The target is a DnaD domain-containing protein from Bacillaceae.

Target sequence: MEKLEDYICRLSSKGFRLGEEAIGFIYFGKQLTSAPDWIVNIALENTLKAQKRFDGGFYISLLETLVNGKVSNRKEANQLMKEHGLQVS

Starting binder: SKPELMALLEEAKELIKIDEKLIVALGAVGDTEGHDTAKDKKAFFEALLRRADAATTEEQYDKYSELARWFRGWGKGFISMMQAKLAQ

Predicted complex (target, then binder):
């Protein structure tokens, strides 16, 4: 599973640069929820797809949903997001 | 400790009251970036409050206190910067 730091770097290399403030929010949310990096990456990816920018409110709500849903893999995470109306197809 | 966490959260609530006023003011002058950041700060604080309200262990109190201290430092800086911008 890709580490959060590596995912953020990969986004930057593709031209999607997150500011220092957004990165701070991302790590705040990880620490708050105790989420593993792979769940954080899913939350961040889907936030960017849905909102076309880092939307912290969307991100933290999605992150909490995934953590509280105790998903074990990406397939379960995708299904949970569909059930909550949080995923862009 | 629980008393330390509660004190930090009360301080943060006061900062969020200022942040709510900033949301309105920044929106009124068309500062989308500042407006969105203020909204994000409020959303993250609300998430912290929910989890802190459910906290029962010293480990949870320590973690949430650390996050509340980070929120306080960053929040004061953000408020100062936005107030200076609005004064221009």
């Amino acid at each position: 599973m890709e580490k959060l730091e590596d995912y953020i770097c990969r986004l930057s290399s593709k031209g999607f640069r997150l500011g220092e403030e957004a990165i701070g929010f991302i790590y705040f949310g990880k620490q708050l929820t105790s989420a593993p990096d792979w769940i954080v990456n899913i939350a961040l990816e889907n936030t960017l797809k849905a909102q076309k920018r880092f939307d912290g409110g969307f991100y933290i709500s999605l992150l909490e949903t995934l953590v509280n849903g105790k998903v074990s893999n990406r397939k379960e995470a995708n299904q949970l997001m569909k059930e909550h109306g949080l995923q862009v197809s | 400790s629980k008393p330390e966490l509660m004190a930090l959260l009360e301080e943060a609530k006061e900062l969020i009251k200022i942040d709510e006023k900033l949301i309105v003011a920044l929106g009124a002058v068309g500062d989308t970036e500042g407006h969105d950041t203020a909204k994000d700060k409020k959303a993250f604080f609300e998430a912290l409050l929910r989890r802190a309200d459910a906290a029962t262990t010293e480990e949870q109190y320590d973690k949430y206190s650390e996050l509340a201290r980070w929120f306080r430092g960053w929040g004061k800086g953000f408020i100062s910067m936005m107030q200076a911008k609005l004064a221009q």

All structures and binding outcomes here were predicted by computation, and none was measured experimentally.

Step 1 made L67I in the binder's third helix, where leucine lay against the target's F28, Q31 and L32. The substitution was predicted to be affinity-neutral and was not kept. Isoleucine still reached F28 and L32, while binder A47 gained contact with target I60. Touching Q31 seemed dispensable.

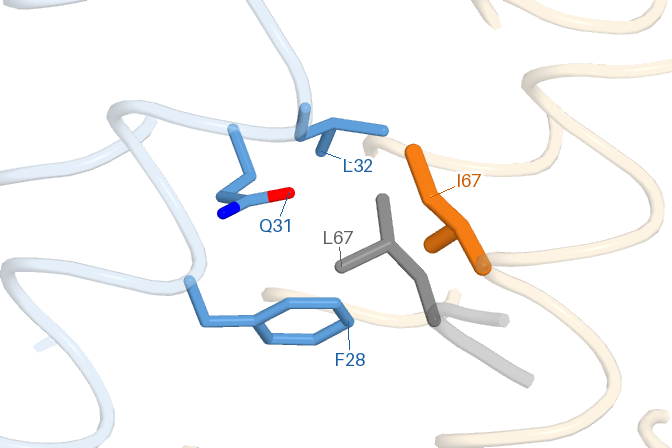
L67I beside target F28, Q31 and L32, with the old side chain gray, the new one orange and target residues blue. In every panel, a dashed line is a polar contact in that particular model; the text follows the consensus of the predictions, so the two can differ.

Step 2 tried A47L in the second helix, where alanine only grazed target L32, I60 and E64. The prediction was strongly unfavorable. Leucine pressed against those residues, but binder R51 lost its contact with L32 and its salt bridge to E64. The larger side chain probably crowded the arginine aside.

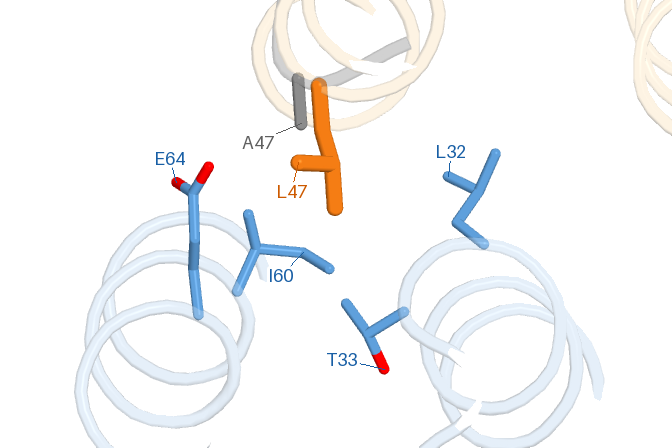
A47L with target L32, T33, I60 and E64.

Step 3 combined R51E/L67R. R51 had touched target L32 and T33 and paired with E64, while L67 had covered target F28, Q31 and L32. Predicted binding was severely impaired, and no reliable arrangement of the complex emerged. Repulsion from E64 or a charge on the hydrophobic patch could each have been responsible.

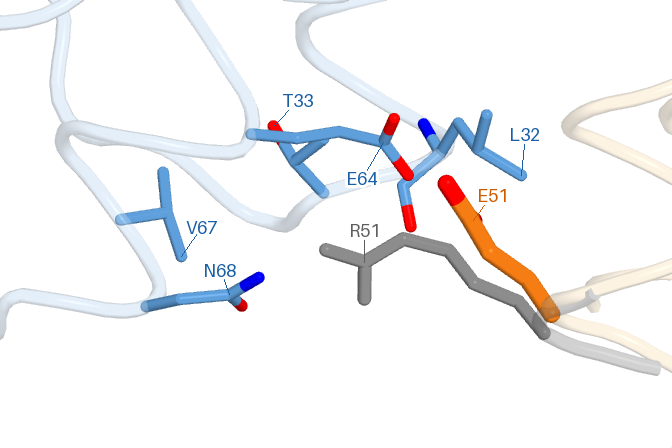
R51E, laid onto the earlier pose, near target L32, T33 and E64.

Step 4 introduced T37N/W74Y. T37 had skimmed target E21 and F25, and W74 had rested on both. Computed binding strength held about level, so the starting design remained the running best. N37 only brushed E21. Y74 preserved the packing and hydrogen-bonded to E21, which also formed a salt bridge with binder K41. These polar additions brought no evident net benefit.

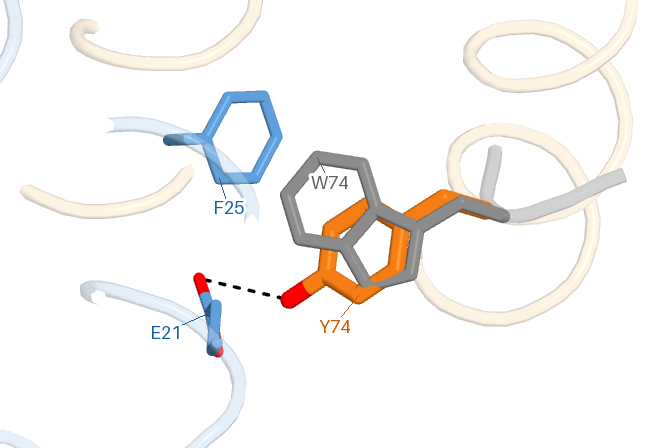
W74Y with target E21 and F25.

Step 5, D36L/K63R, replaced an aspartate paired with target R53 and a lysine hydrogen-bonded to target S34. The pair was predicted to reduce affinity. L36 lay against target E21, F25 and F54, with a backbone hydrogen bond to E21. R63 kept the S34 bond, touched target Q31 and bonded to the backbone of Q31 and L32. These contacts did not explain the decline.

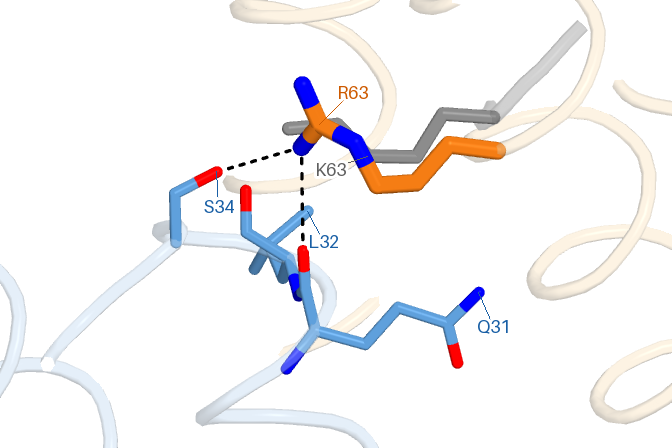
K63R with target Q31, L32 and S34.

Step 6 made D36I alone, again removing the partner of target R53. It had no appreciable predicted effect and was set aside. I36 touched target E21, A22, F25 and F54 and made a backbone hydrogen bond to E21, perhaps offsetting the lost salt bridge. This cast some suspicion on K63R in step 5, although isoleucine and leucine need not behave alike.

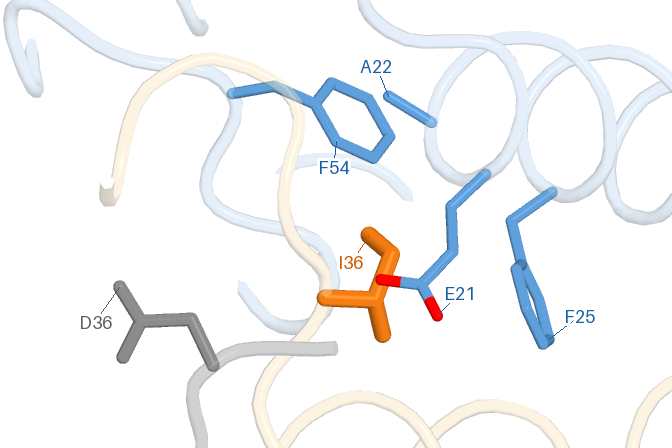
D36I near target E21, A22, F25 and F54, with the old binder laid onto the new pose.

Step 7 tested L48K, at a leucine resting on target L32. Binding-wise, the modelled variant was greatly impaired, and its placement on the target was uncertain. Burying a charge is costly, so lysine may have disrupted either the interface or the binder's own packing.

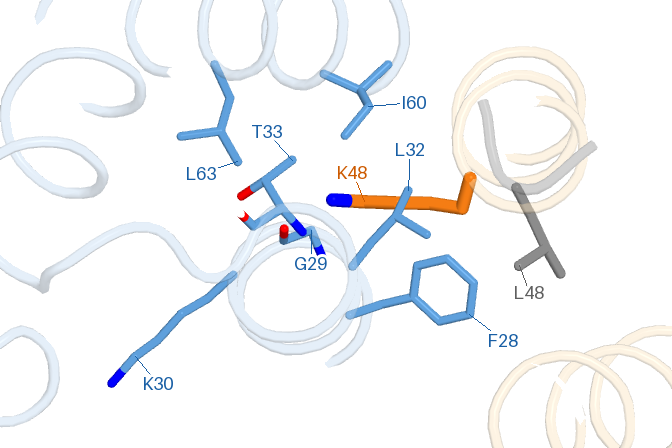
L48K, laid onto the earlier pose, near target F28, L32, T33 and I60.

Step 8, R51K/L67P, changed the arginine paired with target E64 and the leucine on target F28, Q31 and L32. Expected binding strength shrank sharply, leaving no dependable model of the complex. Proline tends to break helices and was a plausible cause, but a cost from the shorter lysine could not be excluded.

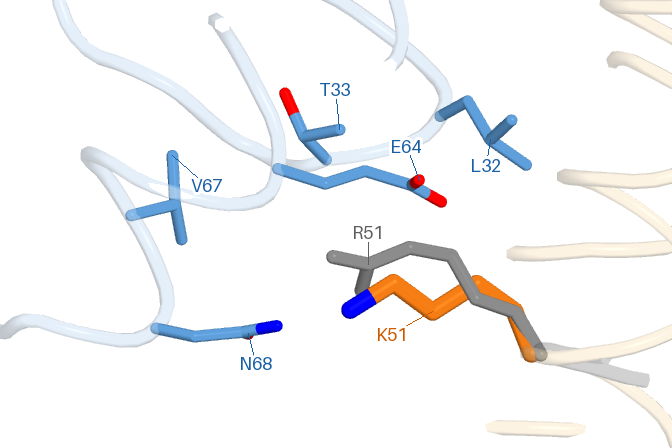
R51K with target L32, T33, E64, V67 and N68.

Step 9 made W70I in the third helix, where tryptophan had lain across target G24 and F28. The substitution was predicted to enhance affinity, and the variant became the running best. I70 touched only F28, binder W74 shifted from target E21 onto F28, and binder K63 settled against target L32. Removing bulk may have let neighboring side chains fit more closely.

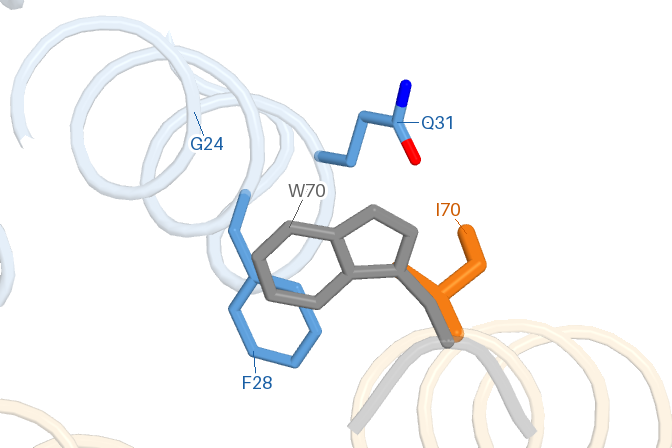
W70I with target G24, F28 and Q31.

Step 10 added D40L/R50Q to that design. D40 had touched target F25 and G56 and hydrogen-bonded to the G56 backbone, despite the nearby negative charge of target D55. R50 had paired with target E64. The computed result was very unfavorable, and the binder could not be placed reliably. Leucine's side chain cannot hydrogen-bond and glutamine cannot form a salt bridge, so either loss may have mattered.

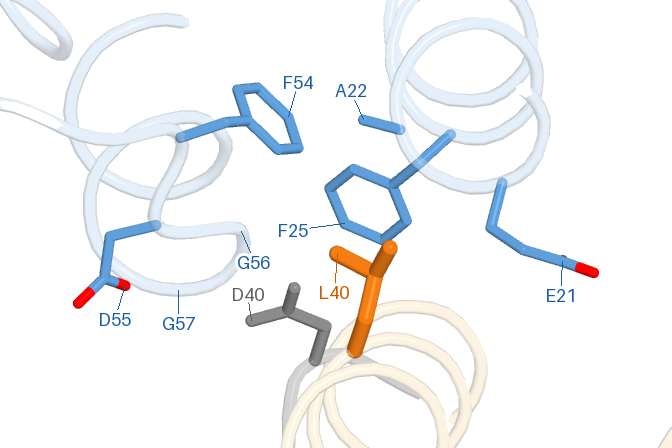
D40L with target F25, D55, G56 and G57.

Step 11 tried D36N/F71L, at the aspartate paired with target R53 and a phenylalanine touching target F28. Predicted binding improved, and both substitutions joined W70I in the running best. N36 rested against R53, and L71 stayed on F28. Binder K41 gained a salt bridge to target E21 and binder A47 reached target I60, while other contacts lapsed, including binder L48 with target L32. The interface may have settled into a better fit, but neither substitution could be credited alone.

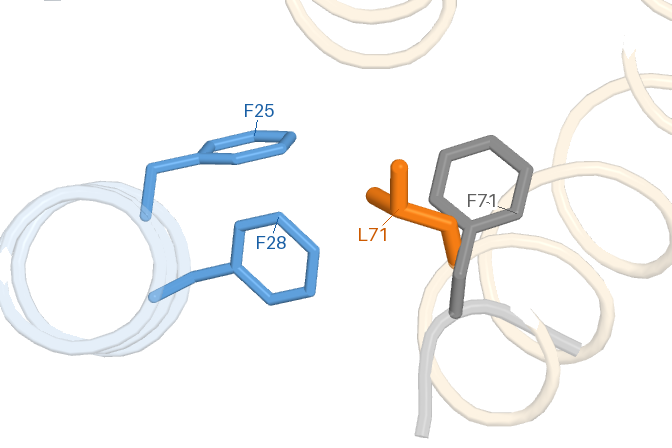
F71L with target F25 and F28.

Step 12, T37Y/L71R, altered a threonine just within reach of target E21 and the leucine on target F28. Modelled binding strength fell steeply. Y37 lay against target E21 and F25, but R71 found no lasting partner on the target, and binder K41 lost its salt bridge. Putting a charge in place of a hydrophobic contact was a likely cause, though the tyrosine may have contributed.

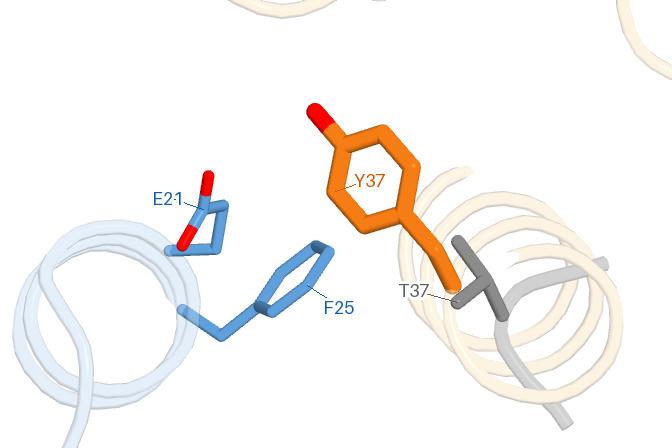
T37Y with target E21 and F25.

Step 13 combined K63H/L67Y. K63 had touched target L32 and hydrogen-bonded to S34 and the Q31 backbone, while L67 had covered target F28, Q31 and L32. The change was computed to be affinity-reducing. H63 kept only the Q31 bond, and Y67 only F28 and Q31. Both had let go of L32, which may explain the setback.

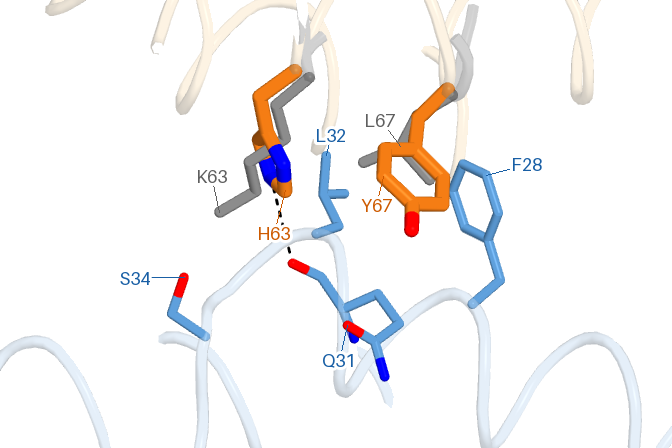
K63H/L67Y with target F28, Q31, L32 and S34.

Step 14 made K41Y in the second helix, replacing the lysine paired with target E21. The prediction was favorable, and the substitution was carried into the running best. Y41 lay against target F25, as did binder D40 once more, and binder N36 hydrogen-bonded to target R53. An aromatic neighbor for F25 appeared to be worth more than the salt bridge.

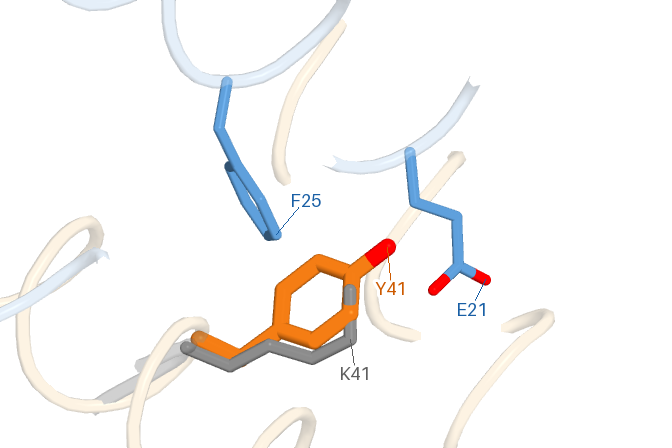
K41Y with target E21 and F25.

Step 15 tested W74H, where tryptophan now spanned target G24, F25 and F28. Predicted binding was essentially unchanged, and W74 stayed. Histidine made no persistent contact with the target, suggesting that the large ring contributed less than its reach implied.

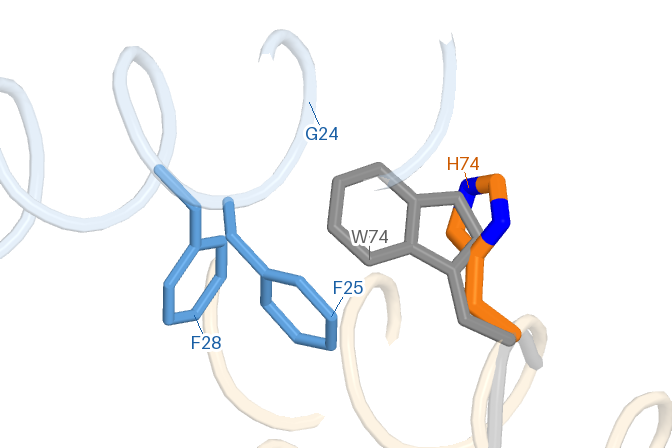
W74H with target G24, F25 and F28.

Step 16, Y41F, removed the hydroxyl from the tyrosine on target F25. Computed binding strength persisted, and the running best kept Y41. Phenylalanine also rested on F25, so the ring was probably the useful feature.

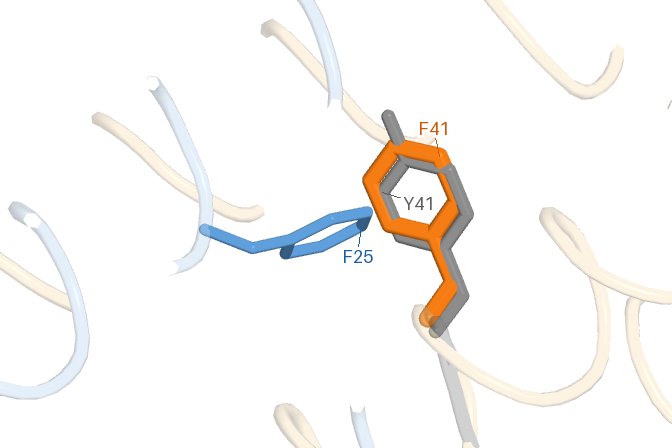
Y41F with target F25.

Step 17 made R50K, at an arginine salt-bridged to target E64. It was predicted to be affinity-neutral and was not adopted. Lysine formed no stable target contact, and binder R51 lost a hydrogen bond to target N68. The R50 bridge thus seemed dispensable, pointing tentatively to D40L in step 10, although lysine retains a charge that glutamine lacks.

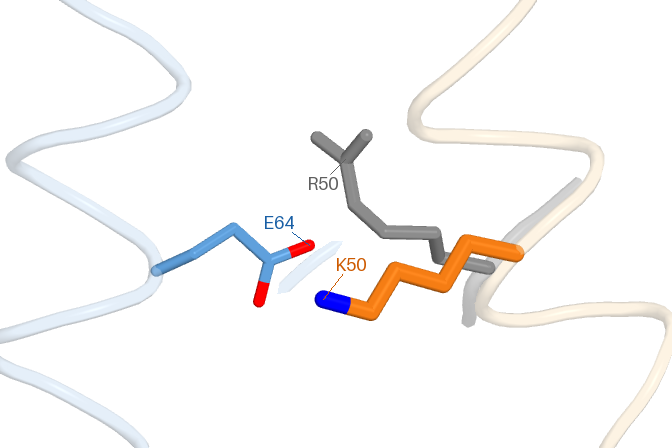
R50K with target E64.

Step 18 tried F44Y, at a ring nestled among target F25, F28, G56, Y59 and I60. It had little predicted effect, and F44 was retained. Tyrosine hydrogen-bonded to the F25 backbone and kept the packing except with Y59, a trade that may have balanced out.

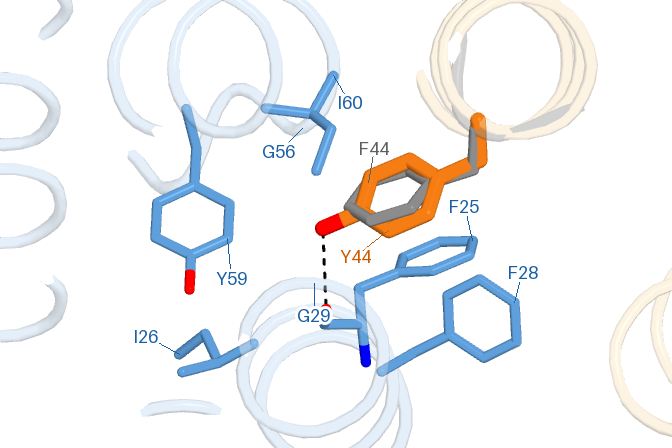
F44Y with target F25, F28, G56, Y59 and I60.

The best design overall came from step 14 and carried D36N/K41Y/W70I/F71L. It was predicted to bind far better than the start, with a confidently modelled interface.

Final binder: SKPELMALLEEAKELIKIDEKLIVALGAVGDTEGHNTAKDYKAFFEALLRRADAATTEEQYDKYSELARILRGWGKGFISMMQAKLAQ

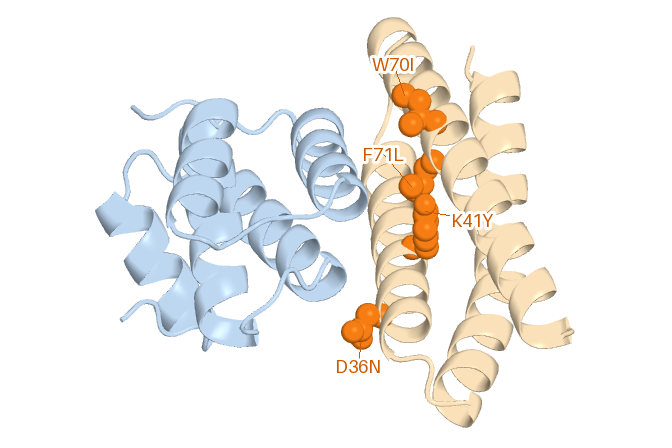
The final complex, with the target pale blue, the binder pale orange and the side chains of D36N/K41Y/W70I/F71L as orange spheres.

The predictions favored a binder that covered the target's F25, F28, L32 and I60 with well-fitted hydrophobic side chains. On the binder's second helix, that meant aromatic rings at 41 and 44, a small residue at 47 and leucine at 48. On its third, it meant medium-sized aliphatic residues at 67, 70 and 71 around target F28, while position 74 was more tolerant.

Around this patch, the favored design kept binder N36 at target R53, D40 at the target's G56 backbone, R51 at target E64 and K63 at target Q31 and S34, though support for these came from paired substitutions. The predictions argued against bulk at binder position 47 and lysine at 48 and, less directly, against arginine at 67 or 71, proline or tyrosine at 67, glutamate at 51 and leucine at 40.